Minibinder variants against NADPH-dependent 7-cyano-7-deazaguanine reductase

A helical tyrosine, set among leucines and an isoleucine, marked the binding site on NADPH-dependent 7-cyano-7-deazaguanine reductase from Pseudomonadota. The structures and binding effects described here were predicted by computation, not measured.

Target sequence: MARATKREEMAINPEALPFHGVDIWNHYEVSWLNPKGKPNVATAEIRYECSTPFIVESKSLKLYFNSLNNSEFATPEQIEKTIQQDLEKIIGAPVSVCITPLAQAYPTSYRAQLDGESIDDLDVSCHNYTVDTSTLITTHEQVTETLTSDLLKSNCLVTNQPDWGSVQINYSGNKIDRAGLLQYIVSFRNHNEFHEQCIERIFVDIMAHCHPTELTVYGRYTRRGGIDINPLRSTNPTSRVSNDRLMRQ

Starting 69-residue binder: GMTNKEKIEFILGQKEYLILRVFDLLVKEKGYSPEDLDDDILEEEVKNLSEEEVNEIYEEALEAYKKIQ

Modelled complex:
Amino acid sequence: MARATKREEMAINPEALPFHGVDIWNHYEVSWLNPKGKPNVATAEIRYECSTPFIVESKSLKLYFNSLNNSEFATPEQIEKTIQQDLEKIIGAPVSVCITPLAQAYPTSYRAQLDGESIDDLDVSCHNYTVDTSTLITTHEQVTETLTSDLLKSNCLVTNQPDWGSVQINYSGNKIDRAGLLQYIVSFRNHNEFHEQCIERIFVDIMAHCHPTELTVYGRYTRRGGIDINPLRSTNPTSRVSNDRLMRQ
Amino acid sequence: GMTNKEKIEFILGQKEYLILRVFDLLVKEKGYSPEDLDDDILEEEVKNLSEEEVNEIYEEALEAYKKIQ
Repeated sequence: MARATKREEMAINPEALPFHGVDIWNHYEVSWLNPKGKPNVATAEIRYECSTPFIVESKSLKLYFNSLNNSEFATPEQIEKTIQQDLEKIIGAPVSVCITPLAQAYPTSYRAQLDGESIDDLDVSCHNYTVDTSTLITTHEQVTETLTSDLLKSNCLVTNQPDWGSVQINYSGNKIDRAGLLQYIVSFRNHNEFHEQCIERIFVDIMAHCHPTELTVYGRYTRRGGIDINPLRSTNPTSRVSNDRLMRQ
Repeated sequence: GMTNKEKIEFILGQKEYLILRVFDLLVKEKGYSPEDLDDDILEEEVKNLSEEEVNEIYEEALEAYKKIQ
């Protein structure tokens, strides 16, 4: 899918992106056969830049991985390279692929929370469930802080199925009014948009209404069809984030 | 040059183009919901694409193949 069309709908200039970032995908349903026909099972971590001309739709990615279930590969490195090359042909840019066989896996933290201070306990009234930027206001206090919310929900553009997510907002600038920010996040509930676009919209809206000097917006969406999608958008071209799995992934 | 039928057979033999690229075209251009597509439908619908659509995908695949050389 071409990125430019959806960005133009948000008044984002596709030739001069206002952000840097990466889309991080985790796939939990990876399999192939060894040369003796015995199955292997694994997870995959896939990363590609938000500047790529194309993205892959999650259902098609699942079908692509399913097509490998009965294919023979001698090593995990061989299937990893094949997937990387296939995705690079379609995305039109470099793609990072890391295959982790379950036989080699060890427990990682699955209770990691996004770093920051949650705003979800604020006792605010919410009346708008279509994106509403009018509550994005600031005070005059200059801060650097990281805020989080688990109350991000929107709907798939095509299917209307709910997309549940956690969002992290790391910024420097005039202090963002937290009640207004929470009302803004909640206003996505009846909005229909792809995961990546929701995070890009949040980035653009905060830049336009709060004017931070530094901003990083990182989303972590719940799994669908064995895949979760984790977009990162930042003013910093070298911004990096943990891919640790949250409670709901 | 290659016939339209030969270009279709090339696409059918390239998993990344058949499954990832044709999927995108069907959702974007033909009104398919992602939830309704599977590999059987993708194989059948490649054969129903216009010559212009087939050529676009074929040229993308050919260019990518040359880069791997």

The binder's second helix laid I19 and L20 against that tyrosine, target Y64. Each mutant was built on the current lead, initially this starting design, and compared with it.

(1) K15->L was predicted to bind far more weakly. In helix 2, the lysine had hydrogen-bonded to target S71 and the backbone of S67. Leucine's side chain cannot donate such bonds, which may explain why the mutant had no reliable pose.

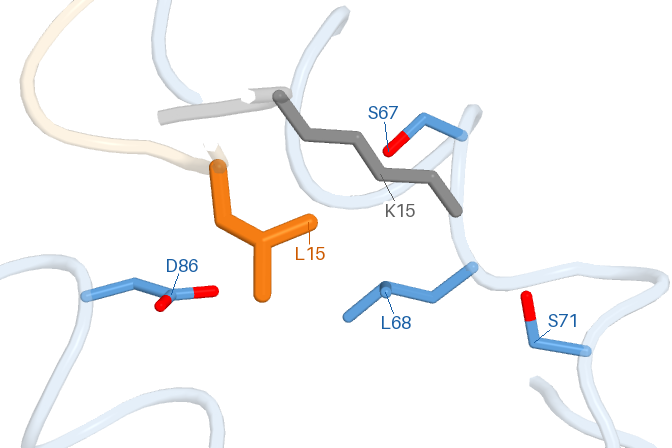
K15->L overlaid on the earlier pose near target S67, L68, S71 and D86, with the old side chain gray, the new one orange and target residues blue. Here and below, any dashes link polar atoms that lie close in one sampled model; the discussion ignores those that don't recur across predictions.

(2) D24->I was computed to be strongly unfavorable. The helix 2 aspartate had rested against target M1, and with isoleucine the binder could not be placed confidently. That modest contact did not readily explain so large a loss.

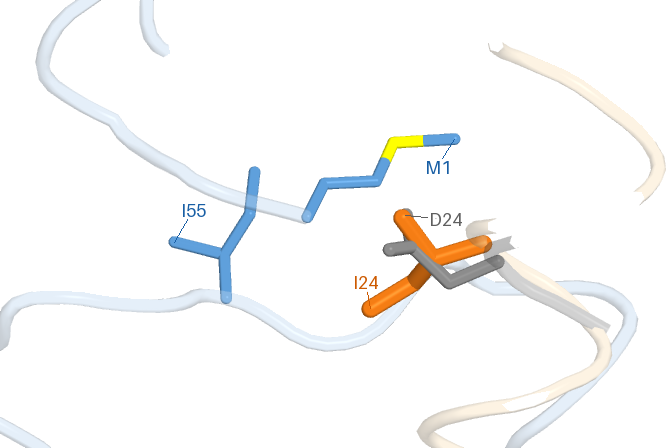
D24->I superimposed on the earlier pose, with target M1 and I55.

(3) With K15->H, predicted binding was much weaker, and no dependable complex emerged. Histidine can form hydrogen bonds, but it is shorter than lysine and mostly neutral. Together with the leucine result, this suggested that target S67 and S71 suit a long, charged donor.

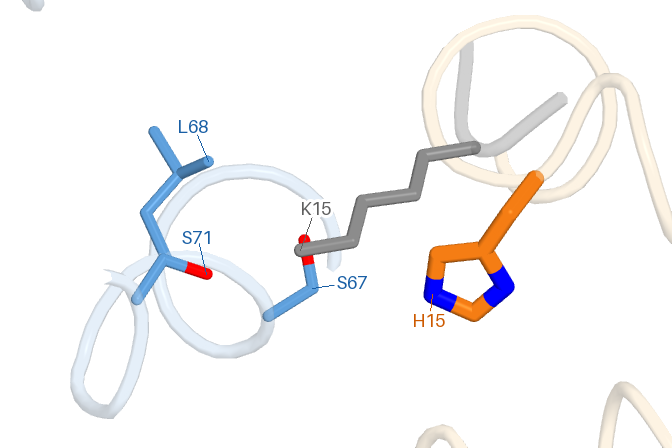
K15->H beside target S67, L68 and S71.

(4) D38->G was computed to be highly unfavorable. This loop aspartate had only grazed target L63, so contacts did not account for the mutant's uncertain placement. Glycine may have loosened the connection leading into binder helix 3.

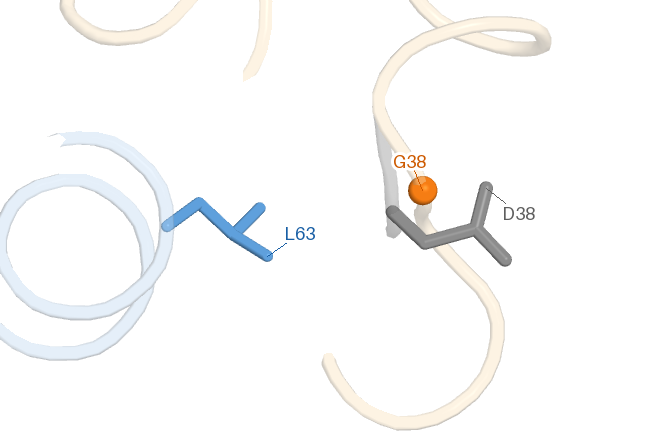
D38->G near target L63.

(5) E16->P/K28->F was predicted to bind more tightly and became the current lead. In helix 2, E16 had formed a salt bridge with target K89 but also lay near the like charge of D86. Proline gave up both interactions while still touching target D86 and I90. Farther along the helix, K28 had lacked a steady partner, whereas phenylalanine lay against target M1, E57 and F194. Relief of repulsion, new aromatic packing or both could have produced the gain.

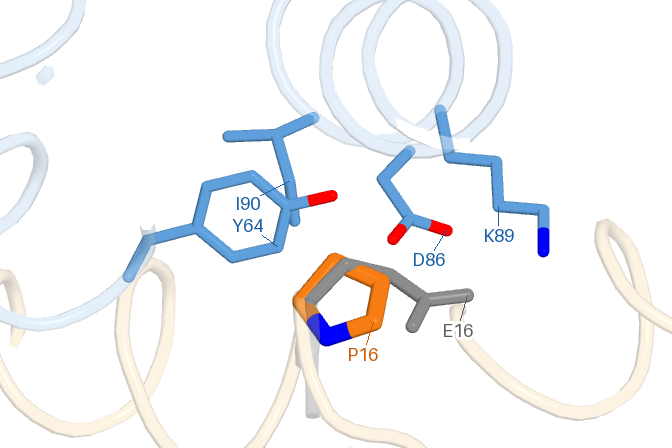
E16->P among target Y64, D86, K89 and I90.

(6) L20->M/F23->W, both in helix 2, was computed to be favorable and was carried forward. Methionine kept the leucine's contacts with target S60, Y64 and I90 and also reached V56, L61 and L87, as a flexible chain might in a hydrophobic recess. Tryptophan covered target E57, K59 and S60 as phenylalanine had, but lost L63. Neither mutation was tested alone, so the credit could not be divided.

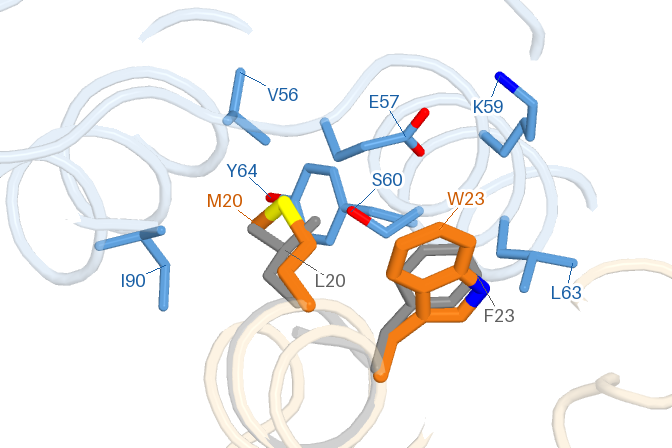
L20->M/F23->W with target V56, E57, K59, S60, L63, Y64 and I90.

(7) For M20->N/F28->V, the prediction was far weaker binding, without a trustworthy pose. Asparagine put a polar amide where M20 had met target V56, L61, L87 and I90. Valine was probably too short to replace F28 against target M1, E57, V158 and F194. Either loss might have sufficed.

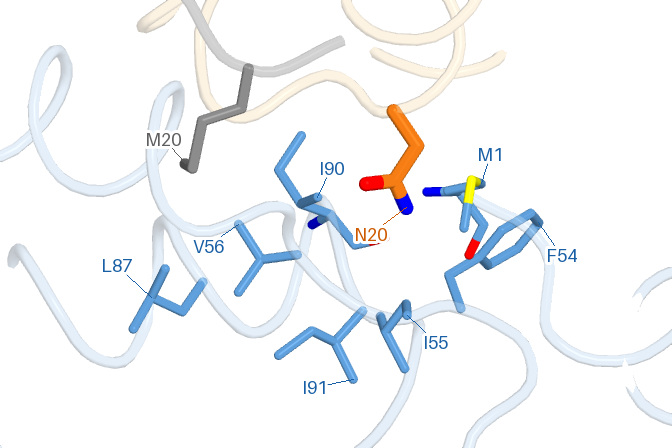
M20->N laid over the earlier pose, near target residues including F54, V56, L87 and I90.

(8) P16->K was computed to be very unfavorable. Proline had sat against target D86 and I90, whereas the lysine mutant found no convincing placement. Although lysine might have paired with target D86, it would also have approached K89. A compact, neutral residue may suit this patch of mixed charge better.

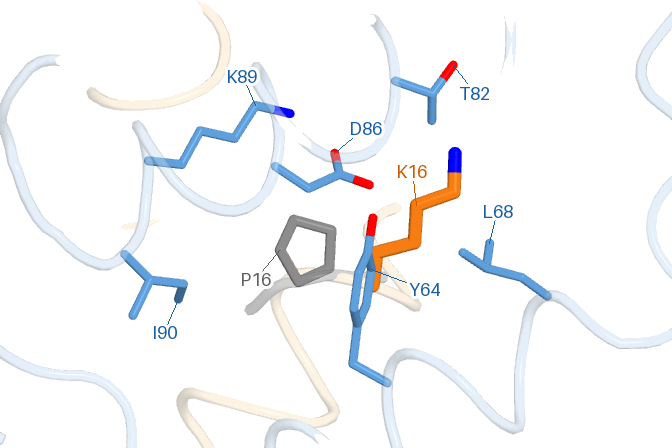
P16->K amid target residues including Y64, D86, K89 and I90.

(9) Y17->P/D24->S was predicted to bind much more weakly, and its pose was unresolved. Binder Y17 had packed against target K89 and I90 and hydrogen-bonded to the K89 backbone, while binder D24 in the current lead bonded to the backbone of target M1. The mutations plausibly removed both attachments, and a proline directly after P16 may also have distorted helix 2.

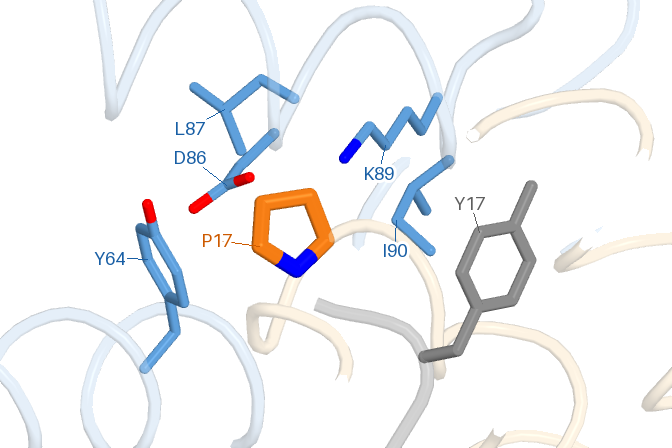
Y17->P overlaid on the earlier pose, with target Y64, D86, L87, K89 and I90.

(10) Y17->F/W23->R was computed to be unfavorable. Lacking the hydroxyl, F17 kept target I90 but lost the hydrogen bond and packing with K89. R23 formed a salt bridge with target E57 and a hydrogen bond with S60, yet came close to the positive K59. Elsewhere, binder P16 gained target Y64, and binder R21 gained F54 and the I90 backbone, while binder K15 lost its contact with Y64 and its hydrogen bonds to S67. The interface appeared to have shifted, with the new contacts failing to repay the losses.

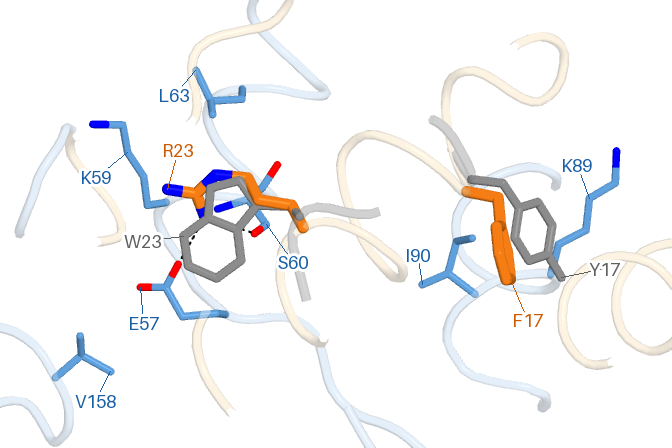
Y17->F/W23->R with target E57, K59, S60, L63, K89, I90 and V158.

(11) For I68->D, tighter binding was predicted, and this mutant became the current lead. The isoleucine in helix 4 had only brushed target K89, whereas aspartate formed a salt bridge with it. As this was the sole mutation, the charge pair was the likely source of the gain.

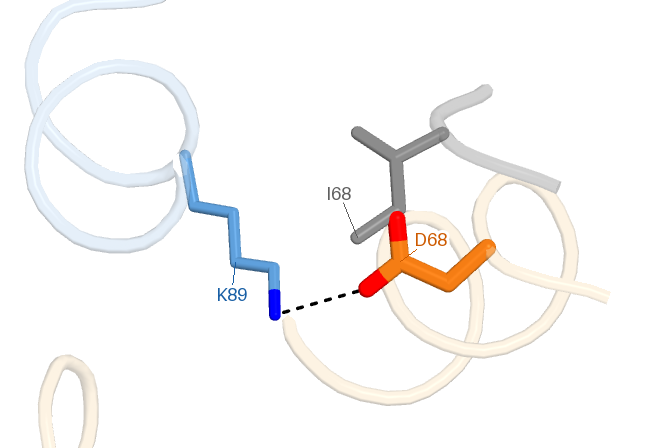
I68->D next to target K89.

(12) L37->R was computed to be strongly unfavorable. The loop leucine had made only marginal contact with target L63, too little to explain why the mutant lacked a reliable pose. Arginine may have disturbed the binder's own packing or been repelled by target K59.

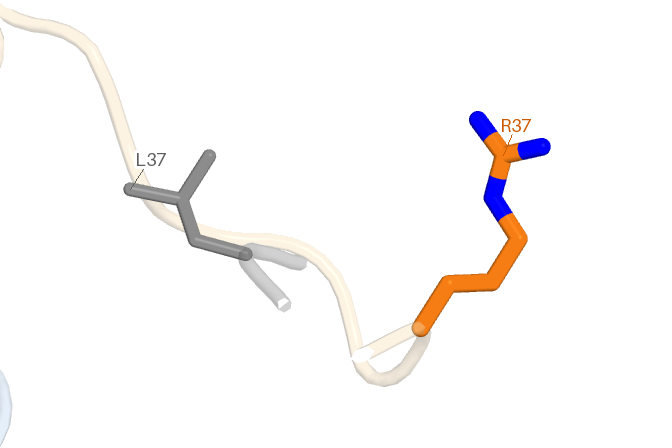
L37->R superimposed on the earlier pose, with no target residue close enough to be drawn.

(13) With D24->V/V27->F, the binder was predicted to bind far more weakly and could not be positioned with confidence. Valine's side chain could not reproduce the hydrogen bond from D24 to the target M1 backbone. V27, also in helix 2, had just reached target V158, and a phenyl ring may have crowded that spot. The earlier isoleucine result suggested that losing D24 could have been enough.

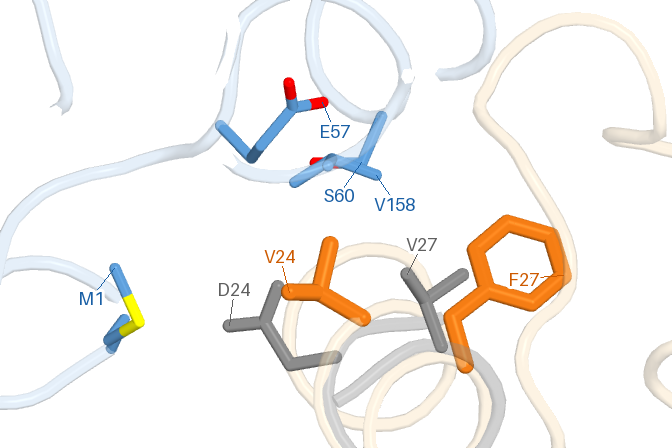
D24->V/V27->F laid over the earlier pose, with target M1, E57, S60 and V158.

(14) Y17->A/D24->T was computed to be highly unfavorable. Where tyrosine had lain against target K89 and I90, alanine scarcely reached I90. Threonine lost the hydrogen bond to target M1 and made no lasting contact in its place. Helix 2 thus seemed to lose support on both sides of M20, although the separate costs were unknown.

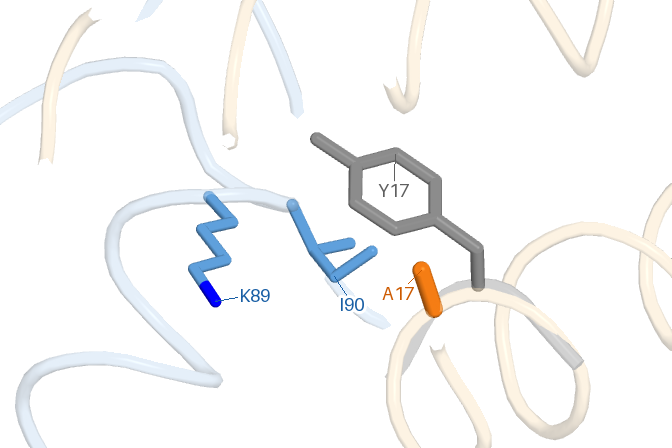
Y17->A beside target K89 and I90.

(15) Y17->W/M20->S gave much weaker predicted binding and no dependable pose. Serine was probably too small and polar for the space M20 had occupied among target V56, L61, Y64, L87 and I90. Whether tryptophan could replace Y17 against target K89 and I90 could not be judged from this pair.

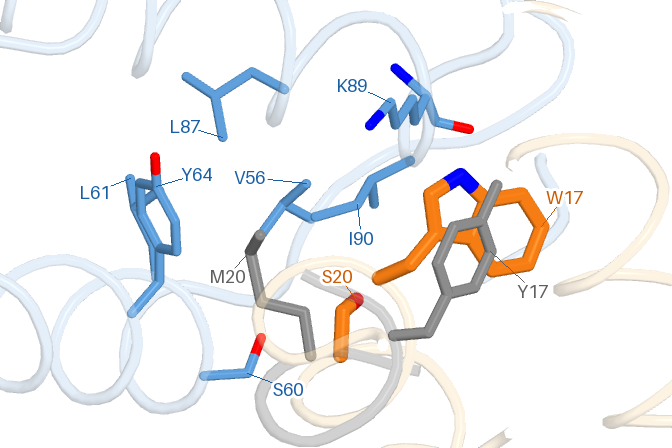
Y17->W/M20->S with target V56, S60, L61, Y64, L87, K89 and I90.

(16) M20->L/D39->E was computed to be about neutral, and the current lead was retained. Leucine kept target S60, Y64 and I90 but gave up V56, L61 and L87. In helix 3, D39 had skimmed target L63 and S67, and glutamate skimmed only S67. Unless E39 offset a loss, methionine's extra reach contributed little.

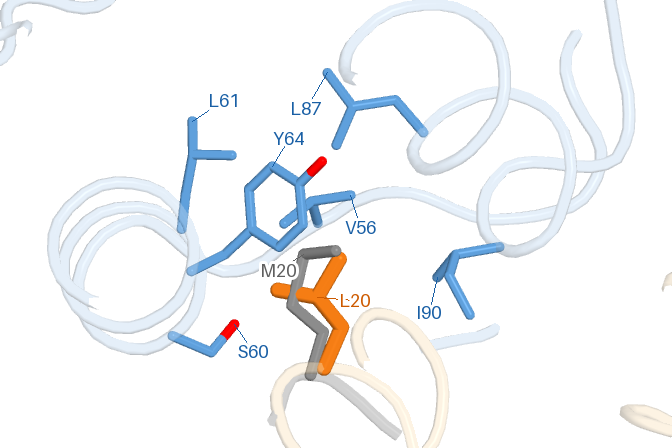
M20->L among target V56, S60, L61, Y64, L87 and I90.

The best design overall was mutant 11, carrying E16->P/L20->M/F23->W/K28->F/I68->D. It was predicted to bind far more tightly than the starting design, with a confidently modelled interface.

Final sequence: GMTNKEKIEFILGQKPYLIMRVWDLLVFEKGYSPEDLDDDILEEEVKNLSEEEVNEIYEEALEAYKKDQ

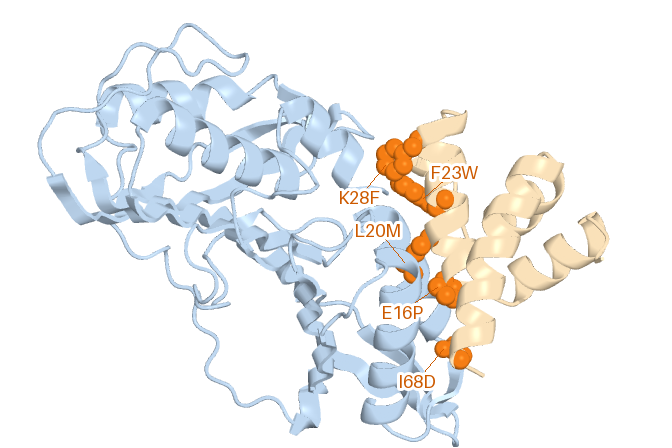
The final complex, with the target pale blue, the binder pale orange and side chains that differ from the start as orange spheres.

The predictions favored an interface carried by binder helix 2, with a nonpolar center: I19 against target L63 and Y64, and methionine or leucine at position 20 against target Y64 and I90. Around it, the preferred designs placed a compact, neutral P16 by target D86, and the aromatic Y17, W23 and F28 by target I90, K59 and F194, respectively. They also had polar anchors, with K15 bonding to target S67, D24 to the target M1 backbone, and D68 reaching from helix 4 to target K89.

The predictions disfavored the tested replacements of binder K15 and D24, lysine at position 16, and arginine at 37 or glycine at 38, even though those loop residues hardly met the target. Paired mutations argued, less directly, against small polar residues at binder position 20 and against giving up the aromatic rings at 17, 23 and 28.